Researcher: What surface does this minibinder cover on its target, the DUF1499 domain-containing protein from Endozoicomonas?

Modeller: Mostly loops rich in aromatic and other hydrophobic side chains, together with neighbouring strands and part of a helix. All structures and binding effects here are computed, and would need experiments to confirm them.

Researcher: The target sequence is: MLDFLFTAIDDRVIDFETLKLHEKPNQYLVLPEGKFLAEPHQISPVLNVGVTELQERFSDIAQSQDKVEVLRTSDDGQQVDYVQRTPFMGYPDTITVRFYSQGEDTSTLAIYSRSHYGYSDLGANKKRITLWLDSLKTSLKALKEH

The 93-residue starting binder is: NDEEDDRRASSPEVYRRTRRALKRLVRLVPRAVEEGPMTPELRRVIRQYVEIRDRQVQLSNFLFLTGDLDAAKDFMIRLARDIRRLIRAVRRL

Modelled complex:
Amino acid sequence: MLDFLFTAIDDRVIDFETLKLHEKPNQYLVLPEGKFLAEPHQISPVLNVGVTELQERFSDIAQSQDKVEVLRTSDDGQQVDYVQRTPFMGYPDTITVRFYSQGEDTSTLAIYSRSHYGYSDLGANKKRITLWLDSLKTSLKALKEH
Amino acid sequence: NDEEDDRRASSPEVYRRTRRALKRLVRLVPRAVEEGPMTPELRRVIRQYVEIRDRQVQLSNFLFLTGDLDAAKDFMIRLARDIRRLIRAVRRL
Repeated sequence: MLDFLFTAIDDRVIDFETLKLHEKPNQYLVLPEGKFLAEPHQISPVLNVGVTELQERFSDIAQSQDKVEVLRTSDDGQQVDYVQRTPFMGYPDTITVRFYSQGEDTSTLAIYSRSHYGYSDLGANKKRITLWLDSLKTSLKALKEH
Repeated sequence: NDEEDDRRASSPEVYRRTRRALKRLVRLVPRAVEEGPMTPELRRVIRQYVEIRDRQVQLSNFLFLTGDLDAAKDFMIRLARDIRRLIRAVRRL
């Protein structure tokens, strides 16, 4: 019943279209506009880059973060789960991203970041995703300038 | 006493002491649950253990957000005090 070693992770396979948020304030959801059941905390940006390059740049940014590992990649390659372990005791947060093509040079994504342990994350999941998206946008701007 | 020592110590030392105390608690509580009957005393220990777990997750999130050990010092001291108190309760089971 209790995980006394704090080793369990949230390893659910996320279906973004049917995802329902739980009541704890320890999660952050970013969704594109469309047919999604949940109300997201933030609407996804539409990015002027094809989905393959979006995937590559996002992967580089996520895996450059401290204590981040890939947990799983979906069979179609379009959805990735990461685990990041926080300071102090290394508690796991899970980040799921799914990439969507919106044209040859246009793409977007859905992201769900959540903590396995604790009631409130004090905004940590929001800060993480804000940081990753800001890093992504900076990376895409640098590409256009070079 | 331990709390007085923590107040005199640097914030990084308080961090290390709090983490060490928690590692000790994490070993003791699962053993007590496995070895003993589910008494009212053990149920109280488990409830307090869950509350401590939630507080340490808050500490971890605060440090992830800020990195500010000095701002966290009082929180860590109080957390360590409660961890040590619970360790003593577990040992009395």

What does Q to V at position 56 of the binder do?

Modeller: It is predicted to be neutral, so the starting design stays. Q56, in helix 3, lies against the target's F88 and Y91 and hydrogen-bonds to Y91. Valine gives up that bond and meets the target's F6, F88 and M89, so added hydrophobic contact may offset the polar loss.

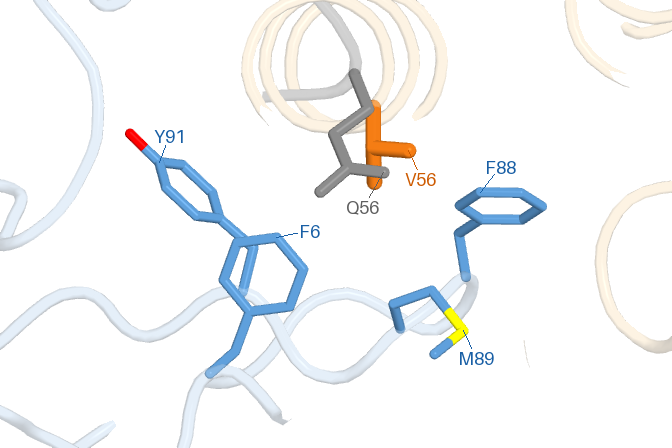
Q to V at position 56, with the old side chain gray, the new one orange, and target residues F6, F88, M89 and Y91 blue. Throughout, dashed lines are the polar contacts of just the one model drawn; the discussion ignores those that don't recur across predictions.

Researcher: And P to R at position 30?

Modeller: That is predicted to strengthen binding greatly, and becomes the best design so far. This helix 2 position switches from the target's F4 to F6. Binder V33 gains contact with target L2, and binder R53 hydrogen-bonds to the backbone of target L5, while some contacts with F4 and L5 disappear. Proline strains helices, so its removal may matter as much as the arginine itself.

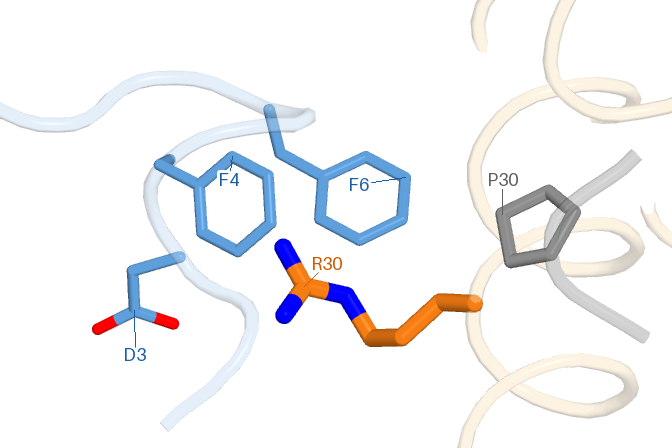
P to R at position 30, with target residues D3, F4 and F6.

Researcher: What about L to W at position 65?

Modeller: The predicted effect is strongly negative, and leucine stays. L65, in helix 3, nestles against the target's L122, A124 and K127, and its backbone hydrogen-bonds to K127. The tryptophan variant cannot be placed reliably, so its contacts are unknown, though the ring may be too bulky for this site.

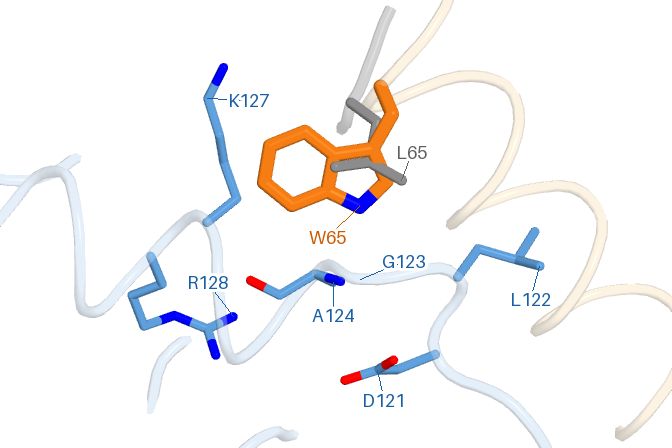
L to W at position 65, with target residues including L122, A124 and K127.

Researcher: How does K to I at position 23 fare?

Modeller: The variant is a poorer predicted binder and is set aside. Either side chain reaches from helix 2 to the target's M89, so the contacts do not explain the difference.

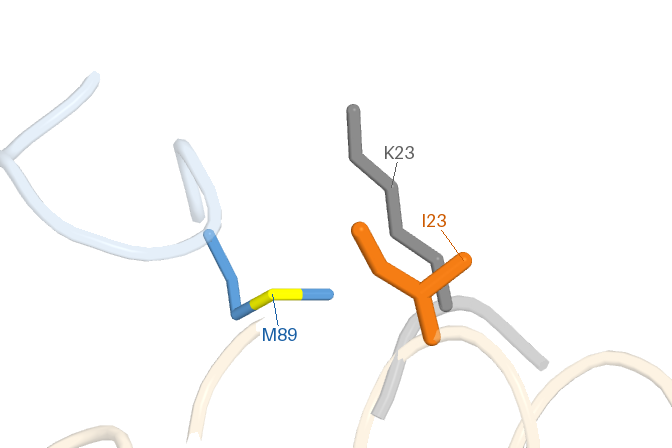
K to I at position 23, with target residue M89.

Researcher: What happens with Q to S at position 56?

Modeller: It is predicted to stabilize the complex substantially, and is carried forward with R30. In the design it replaces, Q56 touches the target's F88, M89 and Y91 but no longer hydrogen-bonds to Y91. Serine makes that bond and still touches both rings. Binder L22, S60 and L63 also gain contact with target F88, Y91 and P87, respectively. A short polar side chain may let the helices settle closer while satisfying the tyrosine hydroxyl, which valine cannot do.

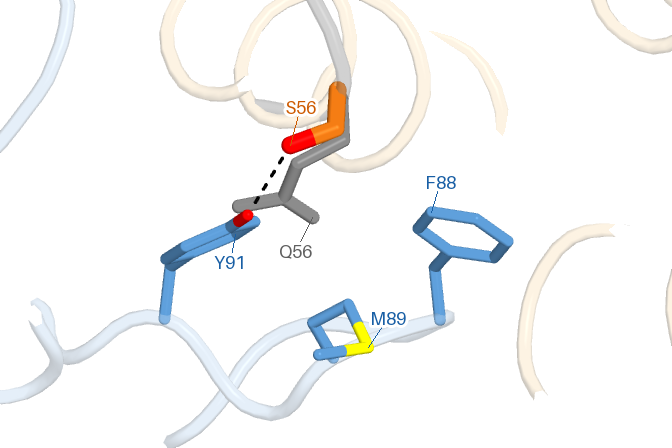
Q to S at position 56, with target residues F88, M89 and Y91.

Researcher: And F to H at position 64?

Modeller: This mutation is predicted to be deleterious and is dropped. F64, in helix 3, spans the target's Q84, T86, P87, A124 and R128, whereas histidine retains only P87. The smaller, more polar ring seems unable to bridge from the target's strand to its helix.

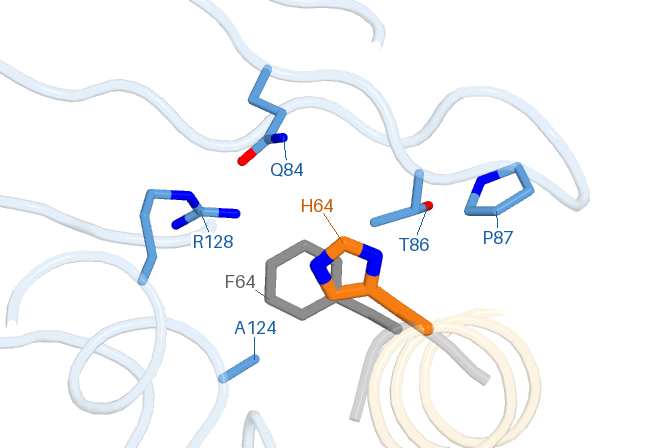
F to H at position 64, with target residues Q84, T86, P87, A124 and R128.

Researcher: What does T to I at position 18 do?

Modeller: It is predicted to weaken binding, so threonine stays. Both residues touch the target's F88 from helix 2, but over in helix 3, binder S60 loses target Y91 and binder L63 loses target P87. The larger side chain may shift how the binder sits on this loop.

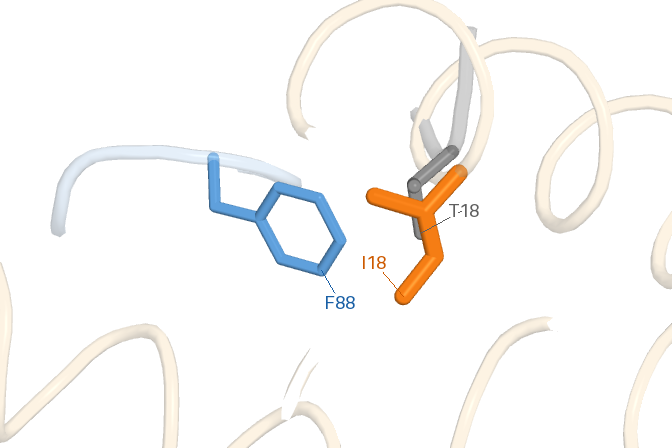
T to I at position 18, with target residue F88.

Researcher: How about Y to F at position 15?

Modeller: The predicted effect is neutral, and tyrosine is retained. Y15, in helix 2, rests against the target's F88 and hydrogen-bonds to its backbone. Phenylalanine lacks the hydroxyl and keeps only the ring contact, suggesting that this bond adds little.

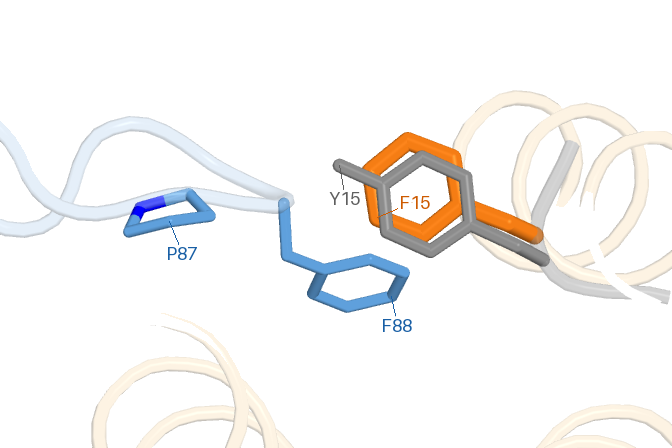
Y to F at position 15, with target residues P87 and F88.

Researcher: And Y to V at position 15 together with T to E at position 18?

Modeller: The pair is predicted to destabilize the complex and is not kept. V15 only grazes the target's F88 and makes no backbone bond. E18 still meets F88, but binder L63 loses target P87. Removing a ring and placing a charge beside a hydrophobic residue could each be costly, and this variant cannot separate them.

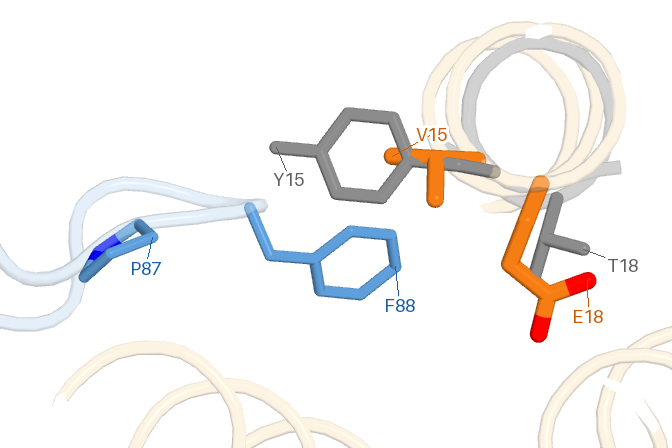
Y to V at position 15 and T to E at position 18, with target residues P87 and F88.

Researcher: What about F to S at position 62?

Modeller: It is predicted to be neutral, leaving the best design so far unchanged. Either residue at this helix 3 position merely brushes the target's L122, which is probably why losing a whole ring matters so little.

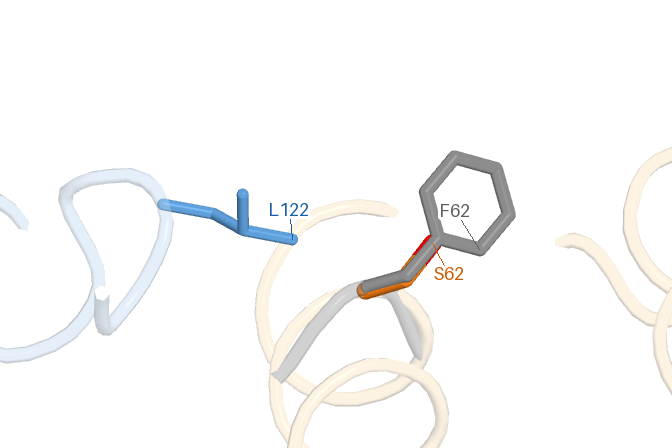
F to S at position 62, with target residue L122.

Researcher: How does V to L at position 26 compare?

Modeller: It is neither a better nor a poorer predicted binder, so valine stays. Both side chains meet the target's F6 from helix 2, although binder Y49 loses contact with target L5. The site appears to tolerate a slightly longer aliphatic residue without rewarding it.

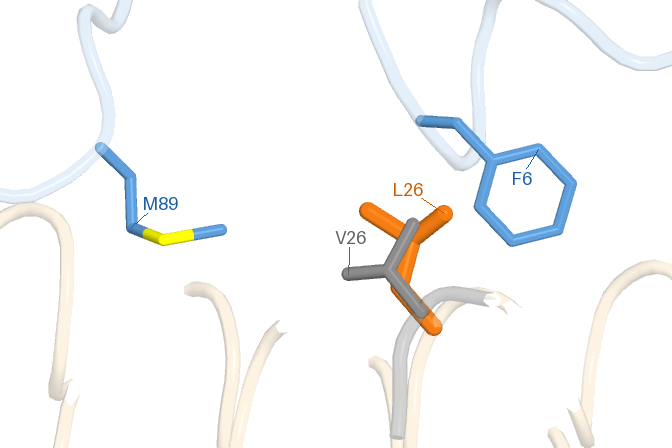
V to L at position 26, with target residues F6 and M89.

Researcher: What happens with L to Y at position 65?

Modeller: That is predicted to weaken binding sharply and is discarded. Tyrosine touches the target's K127 but loses leucine's contacts with L122 and A124 and the backbone bond to K127. Binder S60, L63 and F64 also lose target Y91, P87 and R128, respectively. Taken with tryptophan, this suggests that large aromatic side chains fit poorly here and may displace the helix.

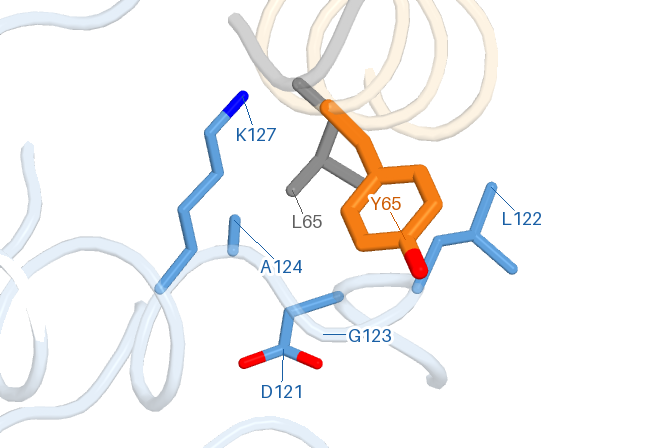
L to Y at position 65, with target residues including L122, A124 and K127.

Researcher: And R to W at position 53?

Modeller: The predicted effect is negative, so arginine remains. In the best design so far, R53 in helix 3 lies against the target's Y91 and Y117 and hydrogen-bonds to the backbone of target F4. Tryptophan keeps both tyrosines and adds target F6, but loses the bond. Binder Y49 also loses its contact and backbone bond with target L5, while helix 2 contacts shift toward F4. Extra hydrophobic surface apparently does not repay the lost polar anchoring.

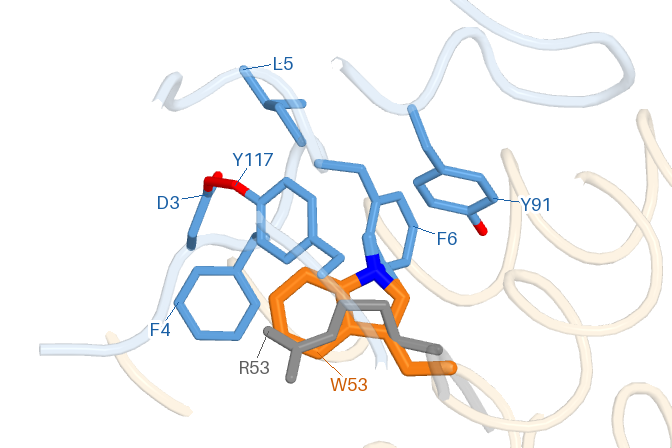
R to W at position 53, with target residues including F4, L5, F6, Y91 and Y117.

Researcher: What about V to L at position 50 with N to F at position 61?

Modeller: Together they are predicted to be beneficial, and both helix 3 mutations join the best design so far. V50 only skims the target's L5, and L50 has no consistent contact. F61 keeps asparagine's contacts with target D121, L122 and A124 and adds S115 and S120, while binder Q58 gains a hydrogen bond to the S120 backbone. Fuller coverage of that loop is a plausible cause, but neither mutation appears alone, so the credit belongs to the pair.

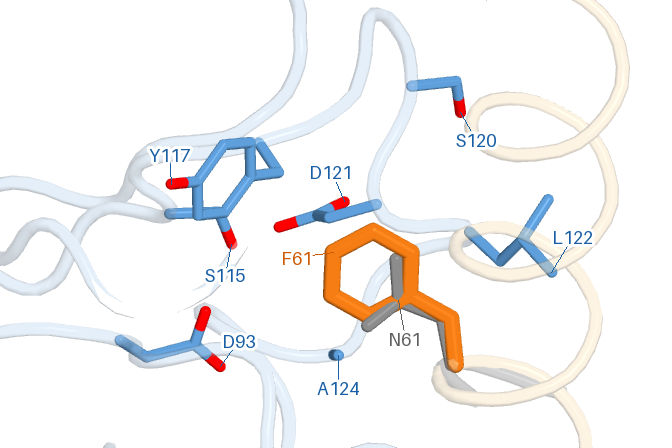
N to F at position 61, with target residues including S115, S120, D121, L122 and A124.

Researcher: How about F to N at position 61 with F to L at position 64?

Modeller: This is a far poorer predicted binder, and both phenylalanines stay. N61 holds only the target's D121 and L122, and L64 only its P87. Binder Q58 loses its bond to target S120, though binder V57 gains target G118. The smaller side chains probably leave this surface underfilled, but their separate shares are unknown.

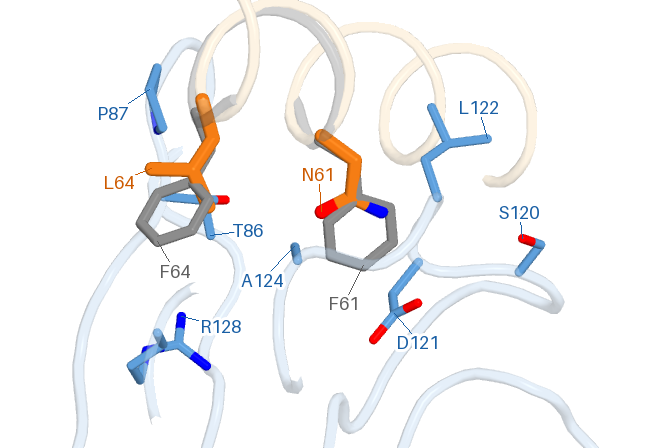
F to N at position 61 and F to L at position 64, with target residues including P87, S120, D121, L122 and A124.

Researcher: And R to L at position 19 with V to L at position 57?

Modeller: The combination is predicted to be deleterious and is not adopted. In helix 2, L19 keeps arginine's contact with the target's F88 and adds M89. In helix 3, L57 meets the target's Y91 and Y117 just as valine does. These contacts reveal neither the cause nor which mutation is responsible.

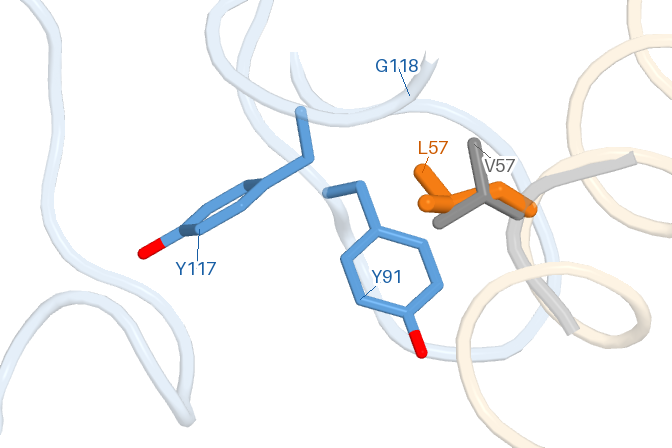
V to L at position 57, with target residues Y91, Y117 and G118.

Researcher: What does F to Y at position 61 do?

Modeller: It is predicted to be neutral, so phenylalanine stays. Tyrosine keeps the target's D121, L122 and A124, loses S120, reaches T86 and D93, and hydrogen-bonds to D93 and S115. Those bonds may only repay the cost of taking the hydroxyl out of water.

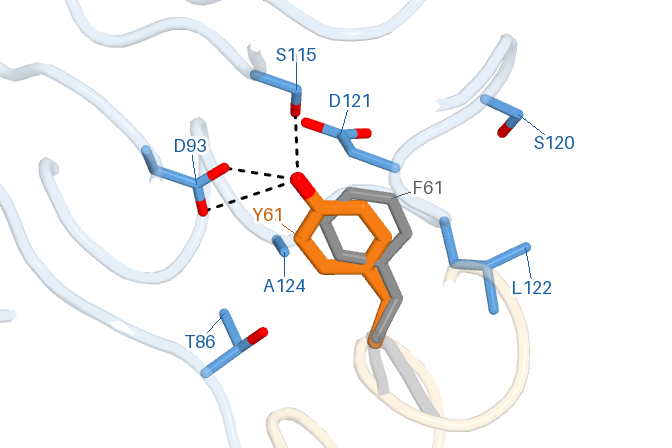
F to Y at position 61, with target residues including T86, D93, S115, D121 and L122.

Researcher: Which design is best overall?

Modeller: The one combining P to R at position 30, V to L at position 50, Q to S at position 56 and N to F at position 61. It is a far better predicted binder than the start, with a confidently modelled interface.

Its sequence is: NDEEDDRRASSPEVYRRTRRALKRLVRLVRRAVEEGPMTPELRRVIRQYLEIRDRSVQLSFFLFLTGDLDAAKDFMIRLARDIRRLIRAVRRL

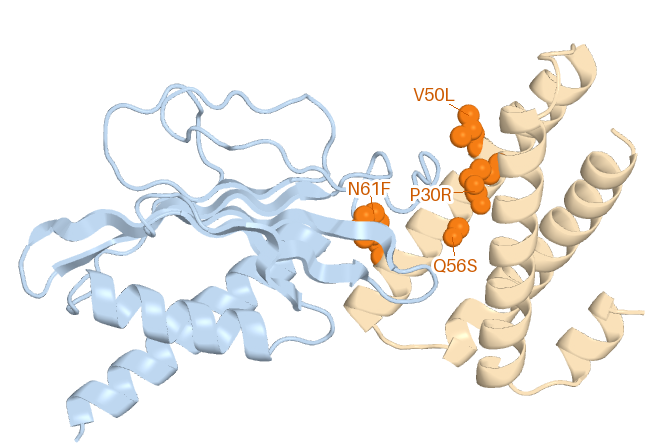
The whole final complex, with the target pale blue, the binder pale orange, and side chains that differ from the start as orange spheres.

Researcher: So what does this target want from a binder?

Modeller: The predictions favor two helices fitted closely around the target's F88 loop. On helix 2, binder Y15, T18, R19, L22 and K23 cover target F88 and M89, and V26 meets target F6. Either tyrosine or phenylalanine serves at 15, and valine or leucine at 26. Arginine is strongly favored over proline at 30, although it has no steady target contact in the final model.

On helix 3, they favor arginine at 53 to bond with the backbone near the target's N terminus, and a small polar residue at 56 to bond with target Y91. Binder V57 covers target Y91 and Y117, while Q58 and S60 supply further hydrogen bonds. Beyond them, the preferred set is phenylalanine or tyrosine at 61, seen only alongside L50, then phenylalanine at 64 and leucine at 65.

The predictions argue most strongly against large aromatics at 65, and also against shrinking the ring at 64, tryptophan at 53, and isoleucine at 18 or 23. Extra hydrophobicity or another hydrogen bond does not reliably improve predicted binding, and each side chain seems to need a size that leaves its neighbours seated on the target.